User: The target is a TipAS antibiotic-recognition domain-containing protein from Clostridium.

Target sequence: MCPLLYTNTNNKEKWGDINQETSEIFKGFAELRNSDPGSEEVQELVRRWQKYITDNFYTCTNEILSGLGLMYVEDERFKENLDKNGEGTAKLMAEAIKIYCSK

Starting antibody Fv: VH: QVKLVESGGGVVQPGRSLRLSCEASGFGSILFDNHWVRQAPGKGLEWVAVIWFPEGDKYYADSVKGRFTISRDNSKNTVFMQMDSLRAEDTAVYYCHRTFPILGLFITYWGQGTLVTVSS VL: DIQMTQSPSTLSASVGDRVTITCRASQSINDHLAWYQQKAGKAPKLLIYKADELDSGVPSRFSGSGSETDFTLTISSLQPDDVATYYCQQVLEYPLTFGQGTKVEIK

The predicted pose of the binder on its target:
């Protein structure tokens, strides 16, 4: 199964709705970019992101999620795309994920 | 920064075997689908194989099915390709190629390639 | 398998010219098309994904367009640094086939 065409019967019909949820999540991180990464509001956004990946792609364990958080600030293409929502979005996401996965 | 380094290429006779390795630095194979892409001297690119993250499902080009096996060792952040029953037409530079399929983004990394020459 | 046909095979143009490379899929691939640049002796480099999205760090003179079966890569003003071979790749279904390539030269 191609990753760009990764569908199981559970996820095939959701391709069109995916951008709406991710947009809300990323805008939430951007709005809170100067906030405490450990706050309840920010940590809930991390939970929604983990659930979104799990529901649409693969079971996103905390190990996988931790790796994603590192990539968001270490890979310039990811960082730039996330920061289109507001400068500092990727940094907040990475810090919040680190906290989330440590507990 | 993610860096991919291929190794294991060389010169072999038809019918022999080689094992290619692709080692990643950074946030490695835990996050990516891993491909092999080859390019015969003076020719175009040909997709060869993929191993999915995290399920490990494998797909191959028809030209290599039954002869090549892709695999990975996440603990070593390394992807392998076992190439058996090599033929002259398998002569190519073999690139390790990683893709991250999320949100319509197509994030890719390429190694510098390793040369496999199959000749008498 | 989905066949990808590029045109032209070789293109020679002057610095500053507008350059257009086409790629046709044998069946609809929606917008699941990537464009790569490969300079001699180097690994390919992603230019465009999802038919028209510029990868990070790619000069704005590059653009992509098209959908379904007919796709175009455009260089609005050819530069010496753009001498390379260009490949399209469909990323809809396995095998993830490439076009045969278009070699761009400065005349």
């Amino acid at each position: 199964m191609c990753p760009l065409l990764y569908t199981n019967t559970n996820n095939k019909e959701k391709w069109g709705d995916i951008n709406q949820e991710t947009s809300e999540i990323f805008k939430g991180f951007a709005e809170l970019r100067n906030s405490d990464p450990g706050s309840e509001e920010v940590q809930e956004l991390v939970r929604r992101w983990q659930k979104y990946i799990t529901d649409n792609f693969y079971t996103c364990t905390n190990e996988i999620l931790s790796g994603l958080g590192l990539m968001y600030v270490e890979d310039e293409r990811f960082k730039e795309n996330l920061d289109k929502n507001g400068e500092g979005t990727a940094k907040l996401m990475a810090e919040a994920i680190k906290i989330y996965c440590s507990k | 920064q993610v860096k991919l380094v291929e190794s294991g290429g060389g010169v072999v006779q038809p019918g022999r075997s080689l094992r290619l390795s692709c080692e990643a630095s950074g946030f490695g194979s835990i996050l990516f689908d891993n491909h092999w892409v080859r390019q015969a001297p003076g020719k175009g690119l040909e997709w060869v194989a993929v191993i999915w993250f995290p399920e490990g499902d494998k797909y191959y080009a028809d030209s290599v099915k039954g002869r090549f096996t892709i695999s990975r060792d996440n603990s070593k952040n390394t992807v392998f390709m076992q190439m058996d029953s090599l033929r002259a037409e398998d002569t190519a530079v073999y690139y390790c190629h990683r893709t991250f399929p999320i949100l319509g983004l197509f994030i890719t990394y390429w190694g510098q390639g390793t040369l496999v020459t199959v000749s008498s | 398998d989905i066949q990808m046909t590029q045109s032209p095979s070789t293109l020679s143009a002057s610095v500053g010219d507008r350059v257009t490379i086409t790629c046709r899929a044998s069946q609809s691939i929606n917008d699941h098309l990537a464009w790569y640049q490969q300079k001699a002796g180097k690994a390919p480099k992603l230019l465009i994904y999802k038919a028209d999205e510029l990868d990070s760090g790619v000069p704005s003179r590059f653009s992509g367009s098209g959908s379904e079966t007919d796709f175009t890569l455009t260089i609005s003003s050819l530069q010496p640094d753009d001498v390379a071979t260009y490949y399209c790749q469909q990323v809809l279904e396995y095998p993830l086939t490439f076009g045969q390539g278009t070699k761009v030269e400065i005349k």

Expert: All structures and binding effects here are predicted, not measured.

User: Numbering each chain sequentially, with H: for heavy, L: for light and no prefix for the target, should L:Y94V bind worse than the starting parent?

Expert: No, it should bind about the same. The pose shifts, but neither side chain at this CDR-L3 position holds a steady target contact. The parent stays.

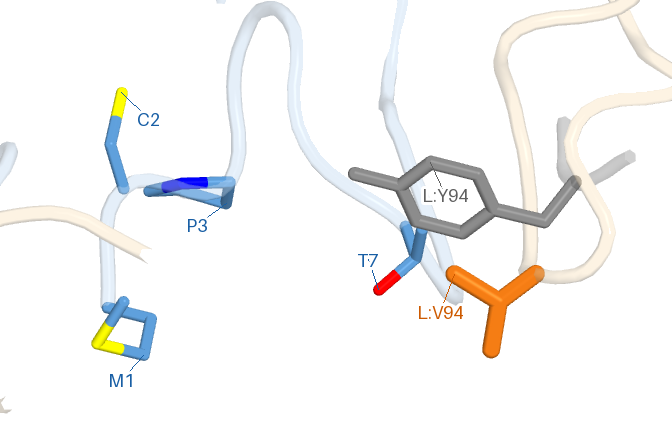
L:Y94V near target M1, C2, P3 and T7, with the old side chain gray, the new one orange and the target residues blue. In every panel, a dashed line is a polar contact in that particular model; only those that persist from model to model count as bonds in the text.

User: Is H:F100H/H:I102P/H:F106Y bad news for binding?

Expert: No, predicted binding rises, and this becomes the parent. In CDR-H3, H:H100 keeps F78 but gives up L68 and M71, while H:P102 keeps F57 but leaves W49. H:Y106 meets W15, where phenylalanine had no stable partner. The pose shifts and H:F32 reaches F78, so no single substitution can take the credit.

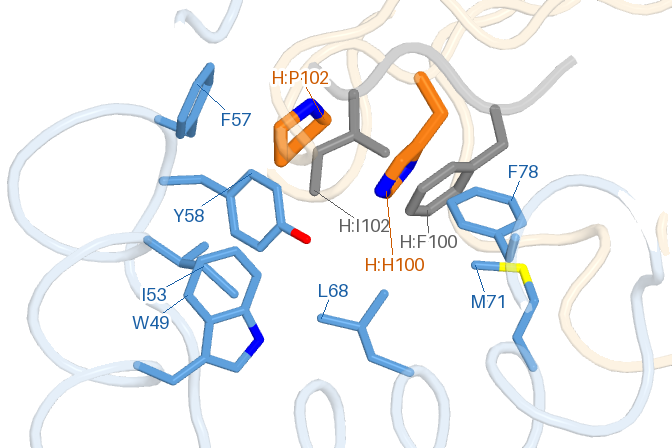
H:I102P and H:F100H with target W49, F57, L68, M71 and F78.

User: Classify H:L31Y as affinity-enhancing, affinity-reducing or neutral.

Expert: Affinity-enhancing, as modelled, and it is carried forward. Leucine in CDR-H1 lies against G67, L68 and M71; tyrosine keeps these and adds I64 as the pose adjusts. Glycine has no side chain, so G67 plausibly leaves room for a broad ring along this helix.

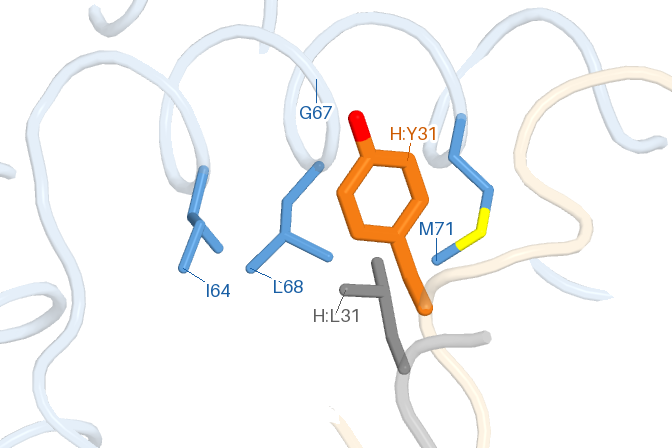
H:L31Y with target I64, G67, L68 and M71.

User: True or false: H:F32K/L:L96Y strengthens binding.

Expert: False; predicted binding gets far weaker, and the parent stays. H:F32 rests against M71 and F78, while L:L96 has no lasting contact. The variant cannot be placed reliably, so its contacts are unknown, though burying a lysine charge in that nonpolar patch is a likely cost.

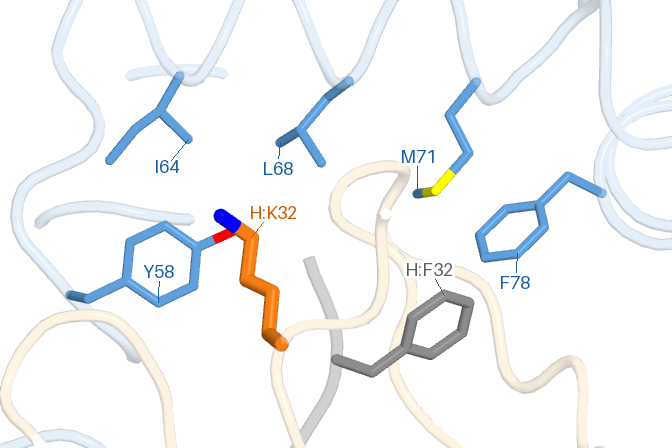
H:F32K laid onto the parent's pose, with target L68, M71 and F78.

User: Should H:Y109F/L:H32F/L:Y49R bind worse than the parent?

Expert: No, about the same is expected, so it is not adopted. H:F109 stays against R77 but lacks the hydroxyl that bonded to D75. L:F32 adds T7 to its Y6 and W15 contacts. Framework L:R49 keeps a hydrogen bond to N81 but trades the one to K84 for a close approach of like charges. Gains and losses may cancel.

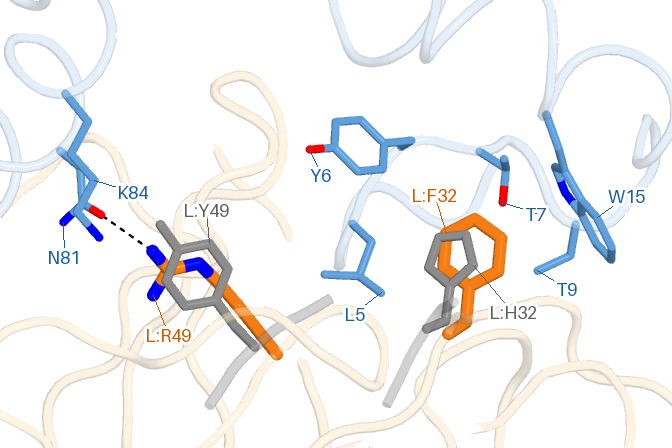
L:H32F and L:Y49R with target Y6, T7, W15, N81 and K84.

User: Does H:D33E/H:P102G/H:Y109F spell trouble?

Expert: Yes, predicted binding suffers badly, with no dependable pose, and the parent stands. There, H:D33 has no steady partner, while H:P102 sits against W49, I53 and F57. H:Y109F was tolerated in the previous combination, so suspicion falls on glycine removing packing and loosening the loop, although H:D33E could contribute.

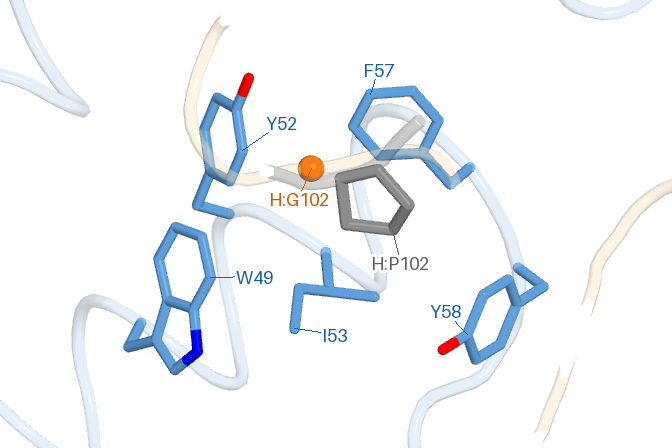
H:P102G with target W49, I53 and F57.

User: How would you classify H:L103P/H:L105I?

Expert: Neutral in the predictions, leaving the parent unchanged. H:L103 touches F26, W49, Y72, F78 and L82, whereas proline meets Y52 and F57. Position H:105 leaves N81 and, as isoleucine, takes over most of the vacated cluster. Apparently either CDR-H3 position can supply this hydrophobic side chain.

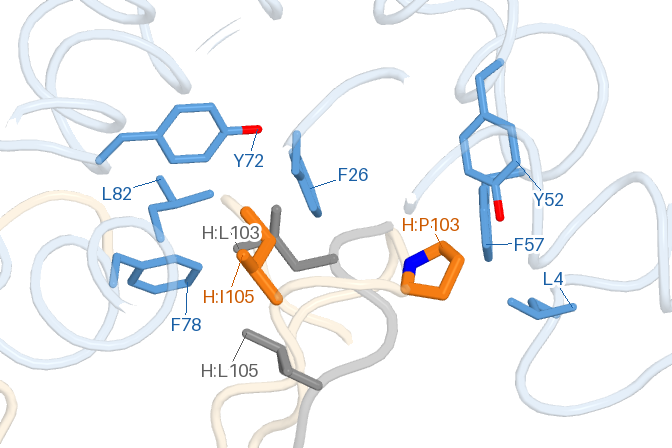
H:L103P/H:L105I with target F26, Y52, F57, Y72, F78 and L82.

User: True or false: H:F27Y/H:D33P improves binding.

Expert: False; computed binding weakens, and the pair is dropped. In CDR-H1, H:Y27 keeps M71 but loses L70, and neighbouring H:Y31 loses M71. Position H:33 has no steady contact either way. The added hydroxyl may suit this greasy surface poorly, or proline may distort the loop.

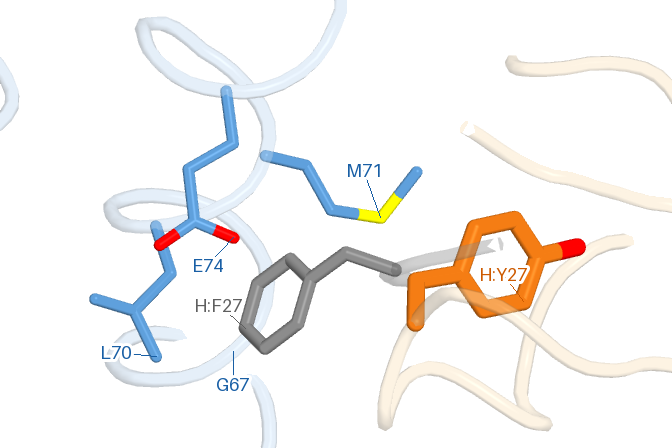
H:F27Y with target G67, L70, M71 and E74.

User: Should we expect H:F27A/H:P54H/L:S56T to bind worse than the parent?

Expert: Yes, it is predicted to be worse and is set aside. H:A27 touches E74 instead of L70 and M71, and H:Y31 again loses M71. H:H54 retains Y58, while L:T56 moves its hydrogen bond from E80 to N81. Losing the aromatic ring is a plausible cause, though it is not isolated.

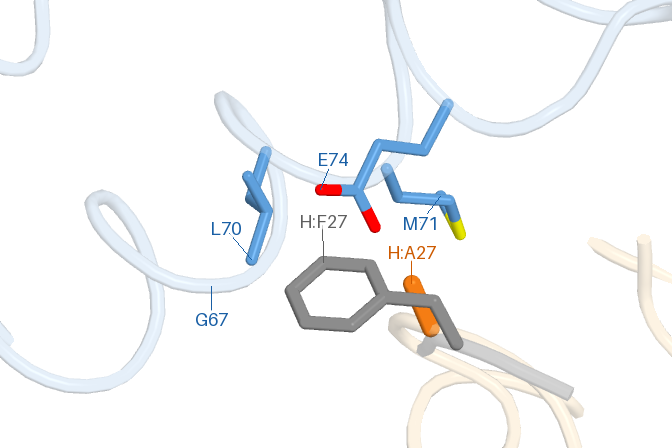
H:F27A with target L70, M71 and E74.

User: Is H:F53L/L:S56G bad news?

Expert: Yes, modelled binding suffers, so the parent remains. H:F53 in CDR-H2 leans on Y58 and I64, but leucine holds neither in the shifted pose, perhaps lacking the ring's reach. In CDR-L2, serine's hydrogen bond to E80 gives way to a glycine backbone bond to N81.

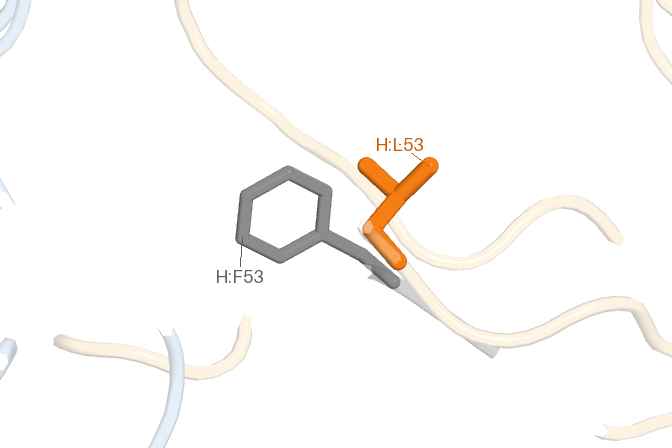
H:F53L with the parent laid onto the new pose and no target residue close enough to draw.

User: Is H:F27W/H:P102I/H:Y109R affinity-enhancing, affinity-reducing or neutral?

Expert: Strongly affinity-reducing, by prediction, and not kept. H:W27 retains L70 and M71, H:I102 exchanges I53 for Y58, and H:R109 forms a salt bridge with D75 but leaves R77. The pose shifts, and H:P101 loses F57 while the light chain loses hydrogen bonds to K84. The substituted residues' own contacts do not explain so large a fall.

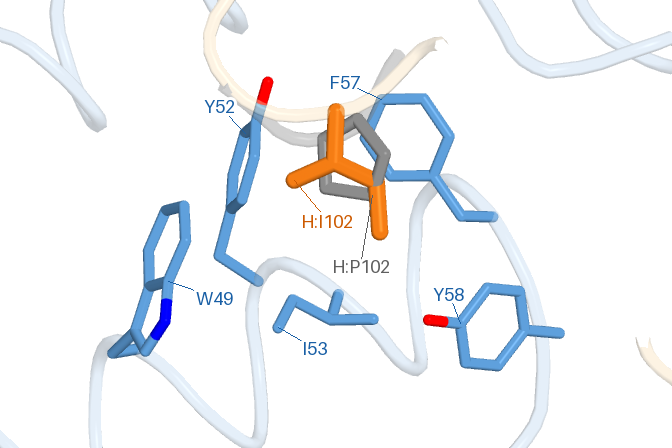
H:P102I with target W49, I53, F57 and Y58.

User: True or false: H:I107V/H:Y109I strengthens binding.

Expert: False; predicted binding is essentially unchanged, and the parent stays. The shorter H:V107 keeps R77 and F78 but loses N81. H:I109 only grazes R77 and cannot bond to D75 as tyrosine did, again suggesting that this hydrogen bond is dispensable.

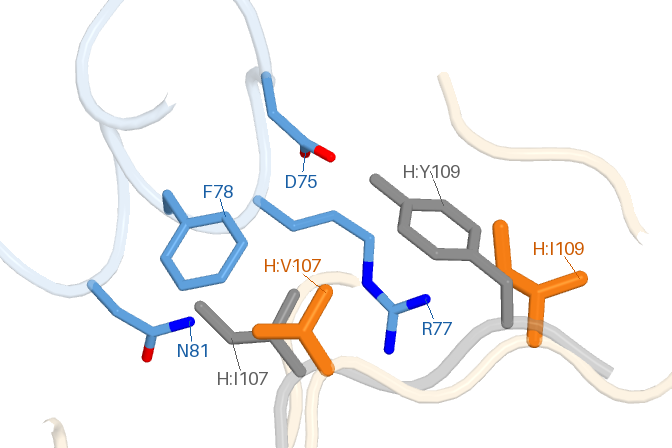
H:I107V/H:Y109I with target D75, R77, F78 and N81.

User: Should L:N30I/L:H32L bind worse than the parent?

Expert: No, it is predicted to bind better and becomes the parent. In CDR-L1, asparagine only brushed W15, whereas L:I30 settles against both K12 and W15. L:L32 keeps W15 and lets go of Y6. Hydrogen bonds also appear from L:D31 to W15 and L:K50 to N19. Aliphatic side chains probably suit the tryptophan's broad face, though their separate shares are unknown.

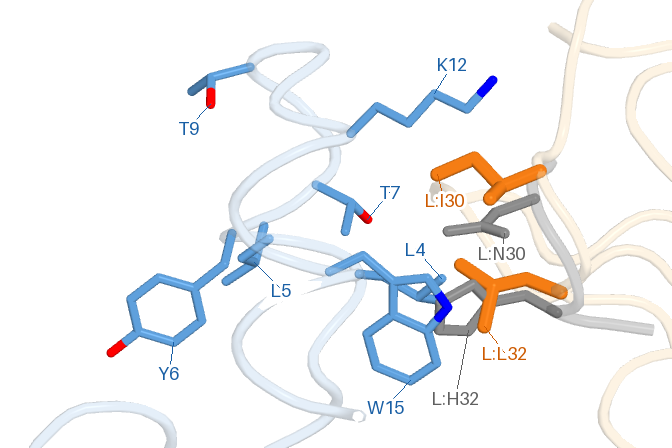
L:N30I/L:H32L with target Y6, K12 and W15.

User: Is H:H100S/H:L103D/L:I30F bad news for binding?

Expert: Yes, computed binding suffers, and the variant is discarded. H:S100 still touches F78, and L:F30 trades W15 for N11. H:D103 keeps W49 but loses F26, Y72 and F78. A carboxylate is probably costly to bury among these aromatics, even with H:L105 picking up F26 and L82, but the other substitutions may matter too.

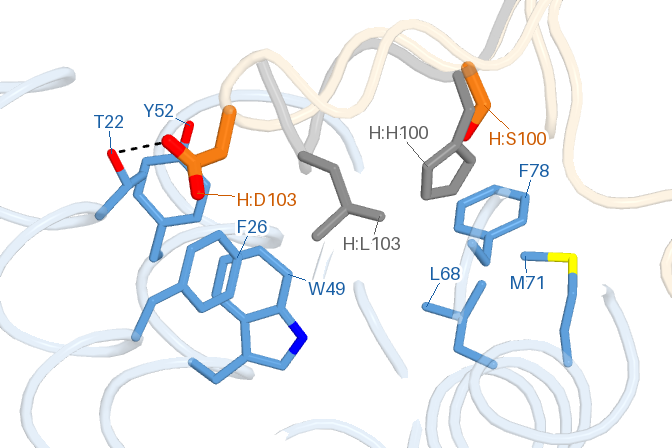
H:L103D and H:H100S with target F26, W49, Y52 and F78.

User: Classify the effect of H:P101S/H:L103G on affinity.

Expert: Enhancing, as predicted, so both are carried forward. H:S101 only skims P3 and F57, which proline lay against. H:G103 gives up leucine's aromatic contacts and makes a backbone hydrogen bond to Y52, replacing one from H:P102. Meanwhile H:L105 gains F26 and Y72. A more flexible loop may let that leucine fill in without bringing a charge along.

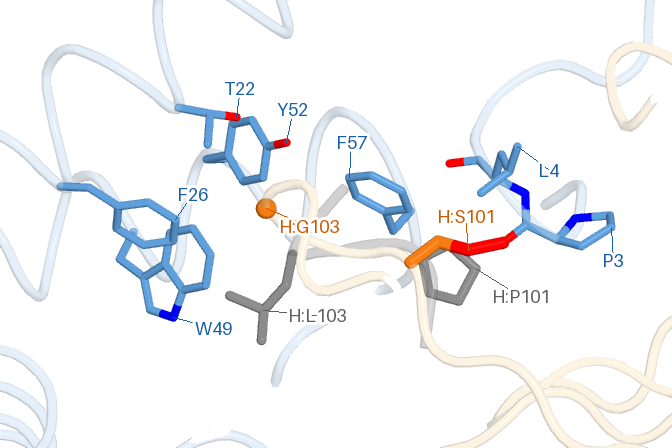
H:P101S/H:L103G with target P3, F26, W49, Y52 and F57.

User: True or false: H:G104L/H:T108D/L:V91L strengthens binding.

Expert: True, predicted binding improves, giving a new parent. Where glycine made only glancing contact, H:L104 lies against W15, N19 and T22 along a helix. H:D108 keeps the backbone hydrogen bond to R77 and adds a salt bridge to it. Position L:91 remains marginal, near L4. Both the added packing and the charge pairing could contribute.

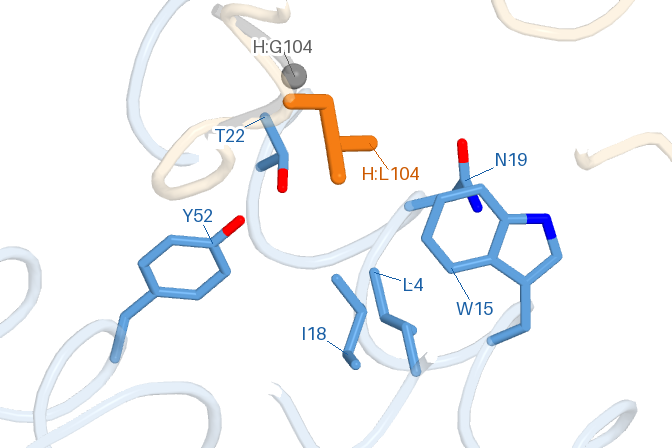
H:G104L with target W15, I18, N19 and T22.

User: Should H:I107W bind worse than the parent?

Expert: Yes, it is expected to bind worse, so isoleucine stays. Tryptophan keeps R77 and F78 but loses N81, and H:Y109 comes away from R77. Since valine was tolerated in an earlier pair, excess bulk is the likely problem.

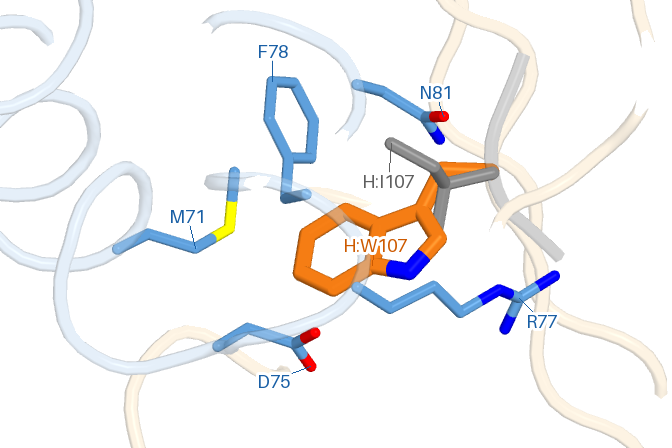
H:I107W with target R77, F78 and N81.

User: Does H:Y31L/H:H100P/L:L32H spell trouble?

Expert: Yes, predicted binding falls sharply, and the parent stands. H:L31 loses I64, H:P100 loses F78 and L:H32 loses W15. The pose shifts, also separating H:F32 from F78 and H:G103 from Y52. Undoing the favorable H:L31Y probably contributes, and proline may bend CDR-H3 unfavorably.

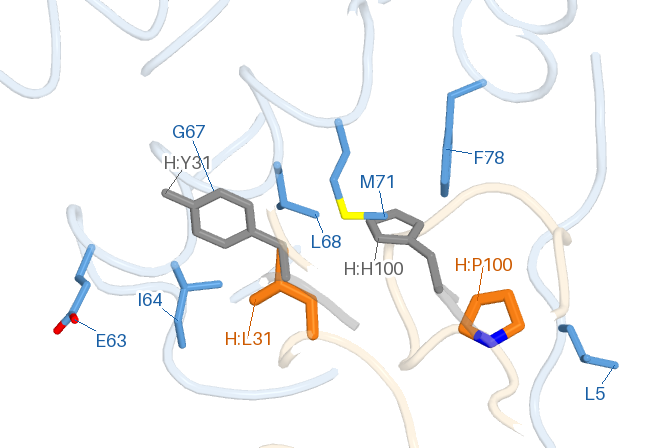
H:Y31L and H:H100P with target I64, G67, L68, M71 and F78.

User: Which design is best overall?

Expert: The parent formed by adding H:G104L/H:T108D/L:V91L, which is predicted to bind far better than the start. It also carries H:L31Y/H:F100H/H:P101S/H:I102P/H:L103G/H:F106Y and L:N30I/L:H32L.

Final sequence: VH: QVKLVESGGGVVQPGRSLRLSCEASGFGSIYFDNHWVRQAPGKGLEWVAVIWFPEGDKYYADSVKGRFTISRDNSKNTVFMQMDSLRAEDTAVYYCHRTHSPGLLYIDYWGQGTLVTVSS VL: DIQMTQSPSTLSASVGDRVTITCRASQSIIDLLAWYQQKAGKAPKLLIYKADELDSGVPSRFSGSGSETDFTLTISSLQPDDVATYYCQQLLEYPLTFGQGTKVEIK

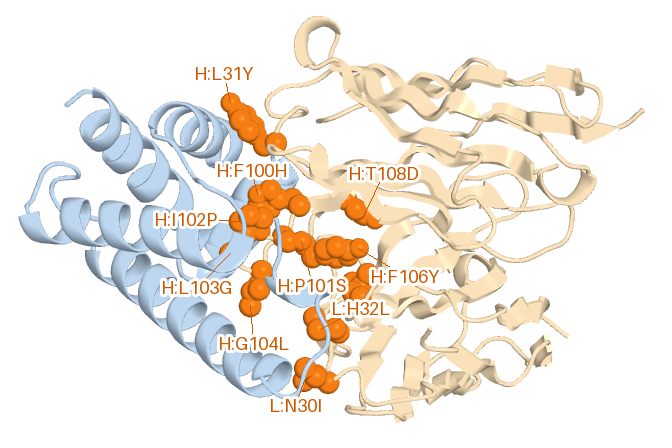
The final complex, with the target pale blue, the binder pale orange and side chains that differ from the start as orange spheres.

User: What does this target want from a binder?

Expert: The predictions favor broad nonpolar packing edged with polar contacts. Aromatic rings at H:27, H:31, H:32 and H:53 cover Y58, the I64 to M71 helix and F78, with tyrosine at H:31 the only gain isolated by a trial.

In CDR-H3, they favor histidine at H:100 against F78, proline at H:102 against F57, and leucine at H:104 beside W15. The F26 cluster appears to want an aliphatic side chain from H:103 or H:105, best supplied here by H:L105 alongside H:S101 and H:G103. Aliphatic residues at L:30 and L:32 suit W15, and aspartates at H:108 and L:55 pair with R77. The hydrogen bond from H:Y109 seems optional.

The predictions disfavor tryptophan at H:107. Less certainly, because these substitutions came in combinations, they also disfavor charges at H:32 or H:103, losing the rings at H:27 or H:53, proline at H:100 and glycine at H:102.